Antibody substitutions against an actinomycete glutaredoxin domain

The target is a glutaredoxin domain-containing protein from Actinomycetes, possibly one domain of a longer chain. The binder is an antibody Fv.

Target sequence: MSNVTIYATDWCPYCKALLRGLEGQEFDLIDVDQDEEAGEWVKSVNNGNRVVPTVLFSDGTHATNPPAAEVIAKLEALA

Starting heavy and light chains: VH: QVQLQQPGAELVKPGASVKLSCKASGYTFTSYGMHWVKQRPGHGLEWIGEIIPTYDLINYNEKIQKKATLTADKSSSTAFMQLSSLTSEDSAVYYCARTESNQGLDVWGAGTTVTVSS VL: DILLTQSPAILSVSPGERVSFSCRASQSVVKPLHWYQQRTNGSPRLLIKYATDLESGIPSRFSGSGSGTDFTLSINSVESEDIANYYCQQMYQSPSTFGSGTKLEIK

The site includes loop residues Trp11, Asn46, Asn49 to Pro53 and Asn65 to Pro67, helical residues Pro13, Tyr14, Ala17, Leu18 and Lys43, and strand residue Thr64. Binder residues are marked heavy-chain or light-chain and numbered sequentially along each chain; unmarked residues are the target's. All structures and outcomes are computed rather than measured, and real binding may differ.

1. How do heavy-chain Leu57 to Val and heavy-chain Glu100 to Trp affect complex formation? Result: It is predicted to be favoured over the start, and both substitutions are carried forward. In CDR-H3, glutamate touched only Val51, whereas tryptophan also reaches Asn46, Asn49 and Thr64. In CDR-H2, the shorter valine loosens the contact with Ala17. The broad indole plausibly buries more surface, though the two effects are not separated.

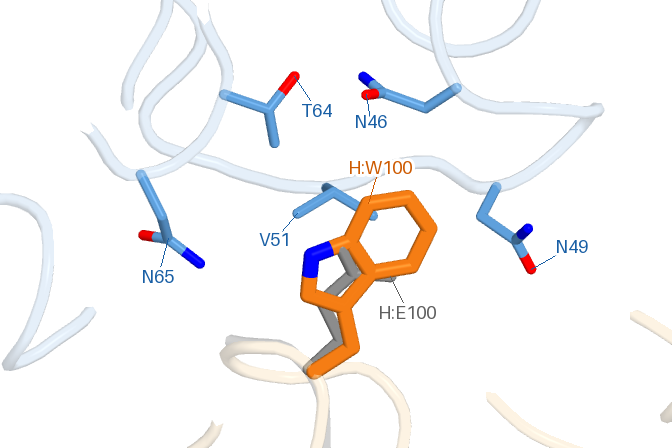
Heavy-chain Glu100 to Trp near Asn46, Asn49, Val51 and Thr64, with the old side chain gray, the new orange and target residues blue. Dashes in these pictures mark polar contacts in a single prediction; only those that persist from model to model count as bonds in the text.

2. Would a design with heavy-chain Tyr55 to Gly and light-chain Tyr50 to His outcompete the best design so far? Result: No, it is predicted to lose badly. The CDR-H2 tyrosine lay against Tyr14, Ala17, Leu18 and Pro66, hydrogen bonding to the Pro66 backbone; glycine holds no lasting contact. The CDR-L2 histidine keeps Arg50 but loses Trp11. The pose shifts, perhaps for want of these aromatic supports.

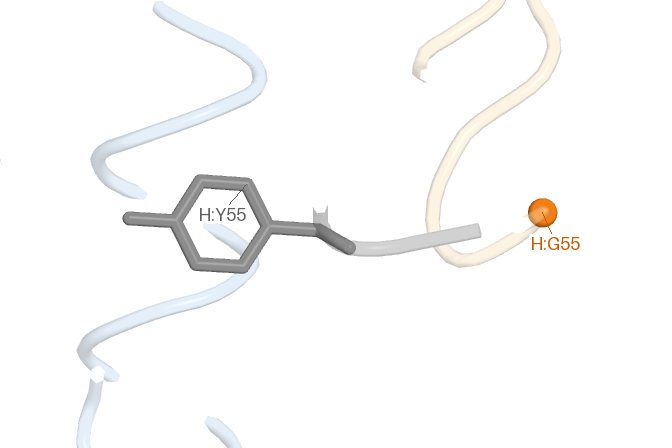
Heavy-chain Tyr55 to Gly, with the old binder overlaid on the new pose and no target residue close enough to draw.

3. What is the binding verdict on heavy-chain Ser101 to Ile and light-chain Val30 to His? Result: Unfavourable, with much weaker predicted binding. The serine touched Tyr14 and hydrogen bonded to Asn65 and the Val52 backbone, while the valine only grazed Asp33. No reliable pose emerges, but isoleucine lacks a hydroxyl and may be too bulky here.

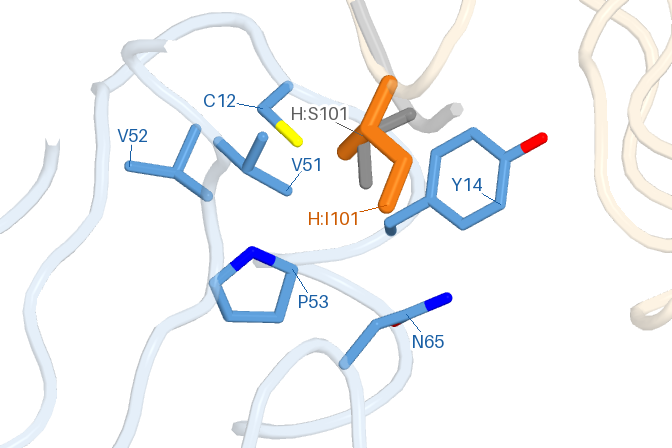
Heavy-chain Ser101 to Ile near Tyr14, Val52 and Asn65.

4. What happens to complex formation with heavy-chain Asn59 to Val and light-chain Asp53 to Arg? Result: It is predicted to be strongly disfavoured. The asparagine only brushed Pro13, but the aspartate formed a salt bridge with Lys43. Arginine would bring like charges together, a possible cause, although the modelled complex is too uncertain to show it.

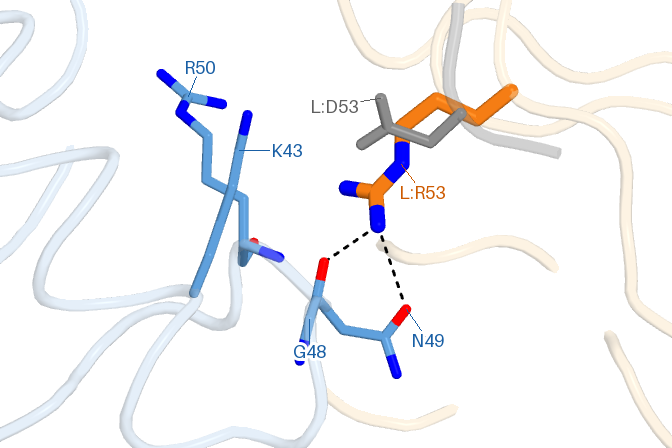
Light-chain Asp53 to Arg near Lys43, Asn49 and Arg50.

5. Would heavy-chain Thr54 to Leu with heavy-chain Asn102 to Pro beat the best design so far? Result: No, it is expected to fall far behind. Leucine keeps Pro67 and adds Asn65, and proline keeps Trp11 and adds Val52, but heavy-chain Tyr55 loses Pro66. The added contacts do not explain the decline; leucine may displace its neighbour, or proline may constrain CDR-H3.

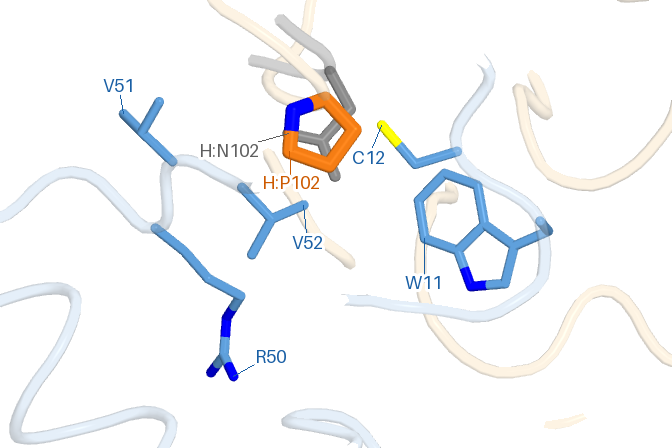
Heavy-chain Asn102 to Pro near Trp11 and Val52.

6. What is the verdict on heavy-chain Tyr32 to Leu and heavy-chain Ile52 to Val? Result: Unfavourable, with far weaker binding expected. The CDR-H1 tyrosine skimmed Tyr14, and leucine gains a backbone hydrogen bond to it. Valine retains isoleucine's contacts with Pro13 and Tyr14. However, the pose moves, separating heavy-chain Tyr55 from Leu18 and breaking its bond to Pro66. The larger originals may help position the loops.

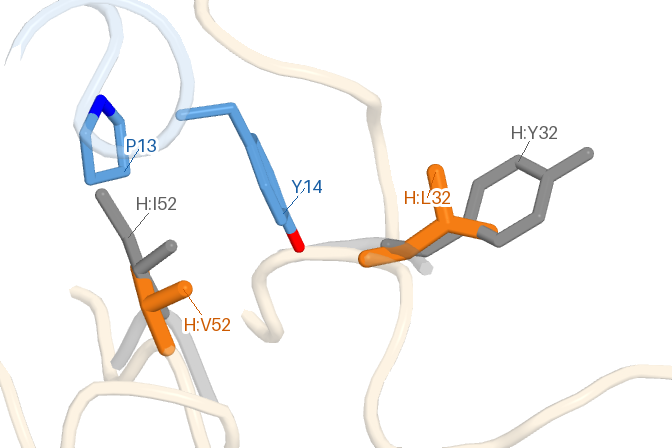
Heavy-chain Ile52 to Val and Tyr32 to Leu near Pro13 and Tyr14, with the old binder overlaid on the new pose.

7. How does complex formation respond to heavy-chain Tyr55 to Val and light-chain Met91 to Leu? Result: It is predicted to be heavily disfavoured, and no dependable pose is found. The CDR-L3 methionine made only glancing contact with Trp11. Valine is hydrophobic but probably too short to span Tyr14, Leu18 and Pro66, and it has no hydroxyl.

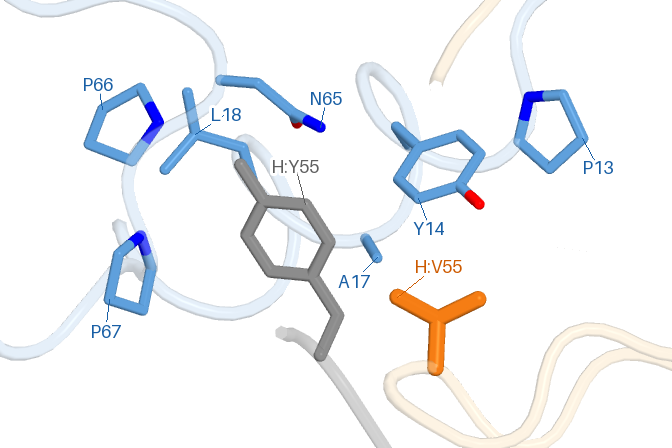
Heavy-chain Tyr55 to Val near Tyr14, Ala17, Leu18 and Pro66.

8. Would heavy-chain Tyr55 to Arg with heavy-chain Asn59 to Ala outcompete the best design so far? Result: No, it is predicted to lose by a wide margin, with its placement uncertain. Alanine shortens a side chain at the fringe of Pro13. Arginine has reach, but its flexible, charged chain seems a poor match for the largely nonpolar patch that tyrosine covered.

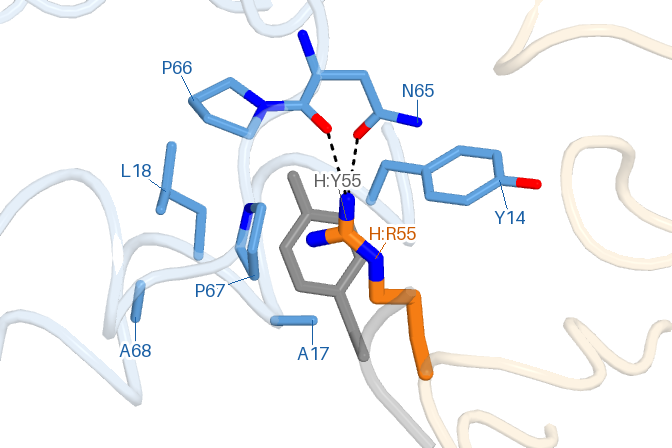
Heavy-chain Tyr55 to Arg near Tyr14, Leu18 and Pro66.

9. What is the binding verdict on heavy-chain Tyr32 to Gly and heavy-chain Ser101 to Lys? Result: Unfavourable, with much weaker modelled binding and no trustworthy pose. Both original residues lay near Tyr14. Glycine may loosen CDR-H1, while lysine is probably too long to reproduce serine's bonds to Val52 and Asn65.

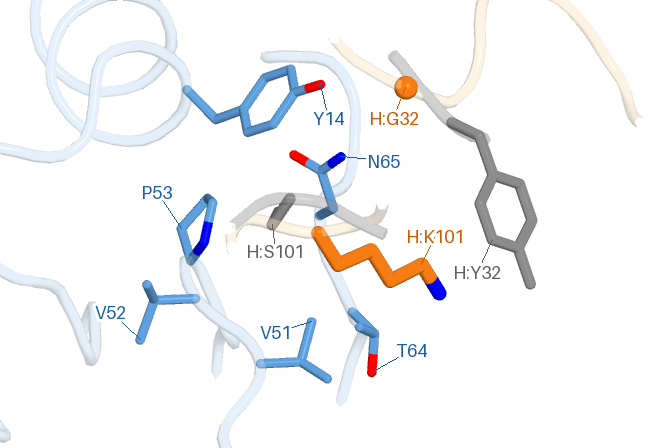
Heavy-chain Ser101 to Lys and Tyr32 to Gly near Tyr14, Val52 and Asn65.

10. What do heavy-chain Asn59 to Tyr and light-chain Pro32 to Glu do to complex formation? Result: It is predicted to be strongly disfavoured. Tyrosine makes firmer contact with Pro13, but in CDR-L1 a proline resting on Trp11 gives way to a negative charge near Asp33. Repulsion there may contribute. Heavy-chain Thr54 also loses Pro67, and heavy-chain Tyr55 loses its packing against Leu18 and Pro66.

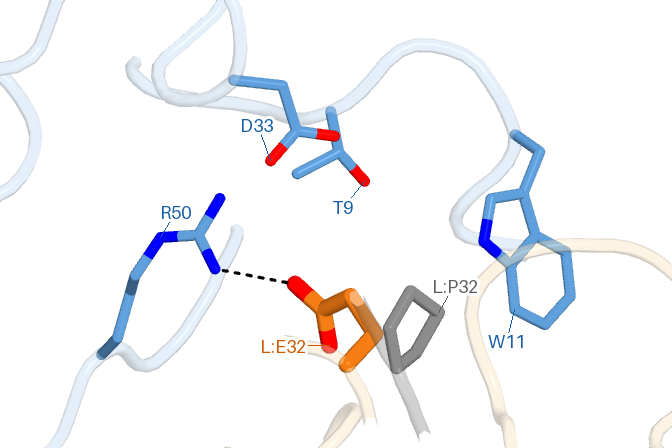
Light-chain Pro32 to Glu near Trp11 and Asp33.

11. Would heavy-chain Thr54 to Ala with light-chain Tyr50 to Met displace the best design so far? Result: No, it is expected to lose. Alanine gives up Pro67, and methionine keeps Trp11 but not Arg50. Heavy-chain Tyr55 also lets go of Tyr14 and Pro66. New CDR-H3 contacts with Asn65 and Arg50 apparently do not compensate.

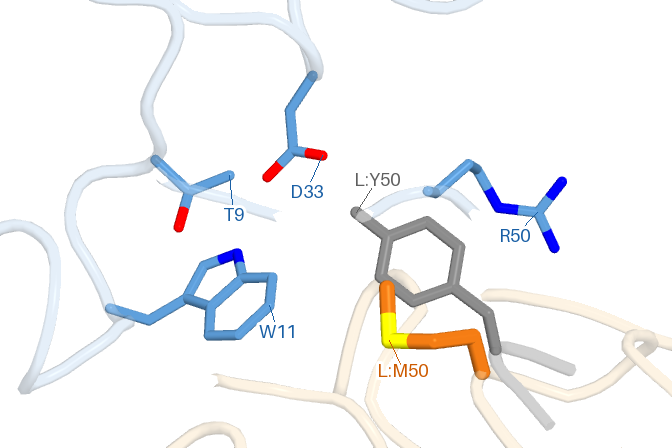
Light-chain Tyr50 to Met near Trp11 and Arg50.

12. What is the verdict on heavy-chain Trp100 to Glu and heavy-chain Asn102 to Pro? Result: Unfavourable, with weaker predicted binding. The restored glutamate keeps Val51 but abandons Asn46, Asn49 and Thr64. Proline adds Cys12 to the Trp11 contact, while heavy-chain Gln103 loses Val51. This fits a benefit from tryptophan, though proline may share responsibility.

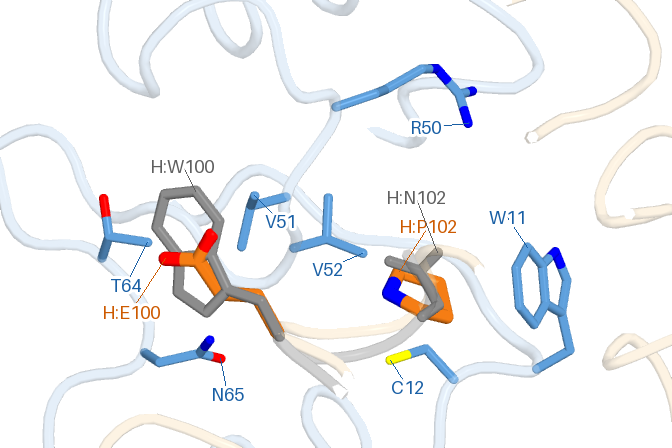
Heavy-chain Trp100 to Glu and Asn102 to Pro near Trp11, Cys12, Val51 and Thr64.

13. How do light-chain Val30 to Ile and light-chain Pro32 to Leu affect complex formation? Result: It is predicted to be greatly disfavoured, with no credible pose. The valine lay at the edge of Asp33, and the proline against Trp11. Leucine brings no charge, so any harm it does probably reflects its size or the loss of proline's rigid ring.

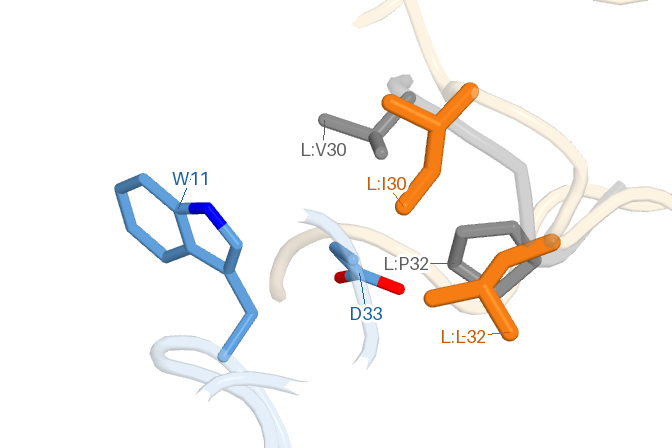
Light-chain Val30 to Ile and Pro32 to Leu near Trp11 and Asp33.

14. Would heavy-chain Trp100 to Phe with heavy-chain Ser101 to Gly outcompete the best design so far? Result: No, it is predicted to trail far behind. Phenylalanine keeps Val51 and Thr64 and adds Asn65, but misses Asn46 and Asn49. Glycine loses serine's hydrogen bonds and only skims the surface, suggesting that smallness alone is not enough there.

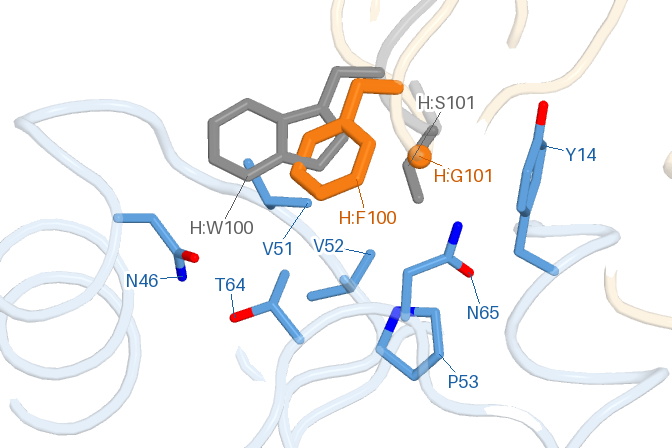
Heavy-chain Trp100 to Phe and Ser101 to Gly near Asn46, Val51, Val52, Thr64 and Asn65.

15. What is the binding verdict on heavy-chain Val57 to Leu and heavy-chain Trp100 to Gln? Result: Unfavourable, with weaker binding expected. Leucine reaches Pro13, but glutamine retains only Val51. Heavy-chain Ser101 also loses its packing against Tyr14, and heavy-chain Asn102 loses Trp11. Neutral glutamine covers no more than glutamate did, suggesting that tryptophan offers breadth beyond merely removing a charge.

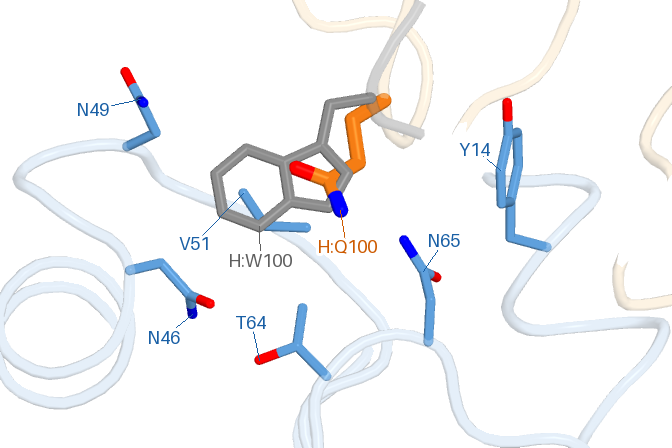
Heavy-chain Trp100 to Gln near Asn46, Asn49, Val51 and Thr64.

16. What happens to complex formation with heavy-chain Tyr32 to Ile and heavy-chain Tyr55 to Trp? Result: It is predicted to be strongly disfavoured. Isoleucine makes no persistent contact. Tryptophan leaves Tyr14, Ala17 and Leu18 for the stretch from Ala63 to Glu70, bonding to the Thr64 and Asn65 backbones. The pose changes and heavy-chain Gly33 loses its backbone bond to Tyr14, so the larger ring may not fit the original site.

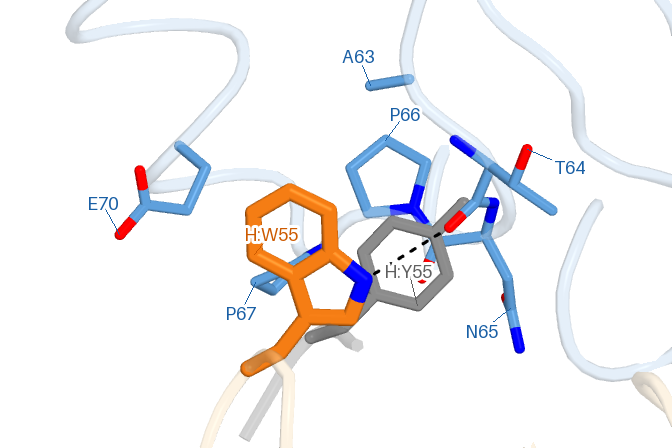
Heavy-chain Tyr55 to Trp near Thr64, Asn65, Pro66 and Pro67, with the old binder overlaid on the new pose.

17. Would heavy-chain Gln103 to Val with light-chain Val30 to Leu beat the best design so far? Result: Yes, it is predicted to win, and both substitutions are carried forward. The CDR-H3 valine loses glutamine's bond to the Arg50 backbone but still nestles against Arg50 and Val51. Leucine lightly brushes Trp11 as well as Asp33, and heavy-chain Tyr55 gains a bond to the Asn65 backbone. Compact nonpolar packing may seat the binder better, but neither substitution can be credited alone.

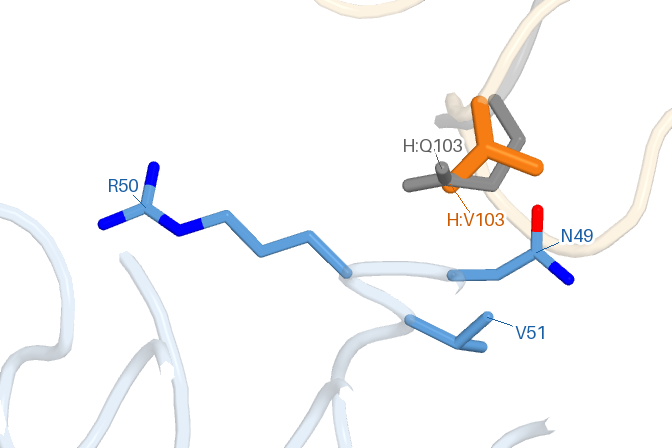
Heavy-chain Gln103 to Val near Asn49, Arg50 and Val51.

18. What is the verdict on heavy-chain Ser31 to Ala and heavy-chain Tyr55 to Trp? Result: Unfavourable, with far weaker predicted binding and an unresolved pose. The serine only grazed Asn65, whereas the tyrosine bonded to the Asn65 and Pro66 backbones. Tryptophan, with its different shape and no hydroxyl, is the likelier cause.

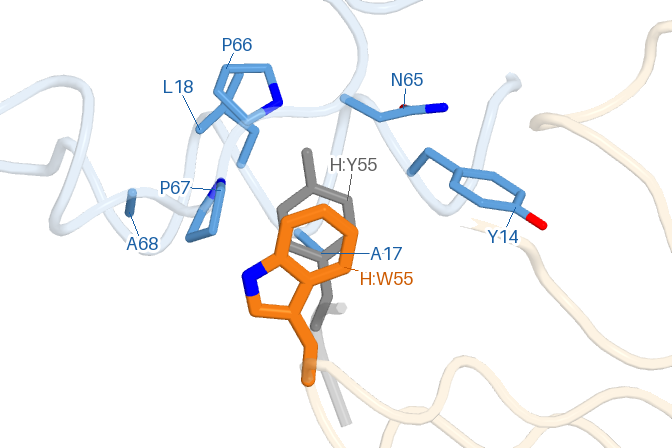
Heavy-chain Tyr55 to Trp near Tyr14, Leu18, Asn65 and Pro66, with the variant overlaid on the earlier design's pose.

Design 17 is the best overall, with a confidently modelled interface and much better predicted binding than the start. It carries heavy-chain Val57, Trp100 and Val103 and light-chain Leu30.

Final sequences: VH: QVQLQQPGAELVKPGASVKLSCKASGYTFTSYGMHWVKQRPGHGLEWIGEIIPTYDVINYNEKIQKKATLTADKSSSTAFMQLSSLTSEDSAVYYCARTWSNVGLDVWGAGTTVTVSS VL: DILLTQSPAILSVSPGERVSFSCRASQSVLKPLHWYQQRTNGSPRLLIKYATDLESGIPSRFSGSGSGTDFTLSINSVESEDIANYYCQQMYQSPSTFGSGTKLEIK

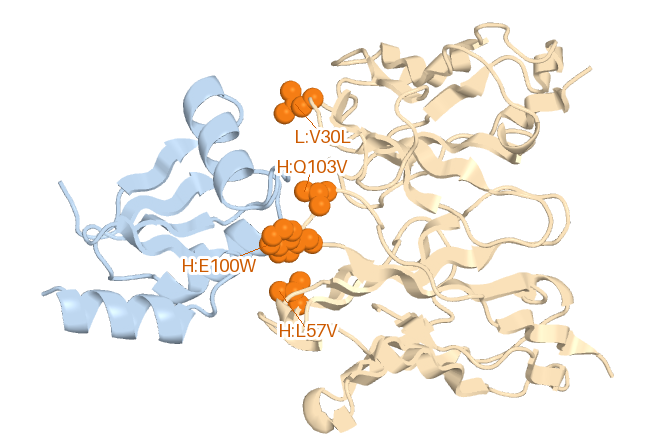
The final complex, with the target pale blue, the binder pale orange and side chains that differ from the start as orange spheres.

Substitutions came in pairs, so what this target wants at each position is inferred. The predictions favour heavy-chain Tyr55 spanning Tyr14, Ala17 and Leu18 and bonding to the Asn65 and Pro66 backbones, supported by heavy-chain Ile52 and Thr54. In CDR-H3, they favour a broad tryptophan at 100, a small hydrogen-bonding serine at 101, asparagine at 102 beside Trp11, and a compact valine at 103 against Arg50 and Val51. They also favour keeping light-chain Pro32 against Trp11, light-chain Tyr50 against Arg50, and the acidic light-chain Asp53 opposite Lys43.

The predictions argue against replacing heavy-chain Tyr55 or Ser101, shrinking heavy-chain Trp100, putting proline at heavy-chain 102, or placing like charges near Asp33 or Lys43. Designs altering heavy-chain Tyr32 or Asn59 also fared badly, although their partner substitutions may be responsible. Extra contacts tend not to help when the existing ones around Tyr14 and Pro66 are lost.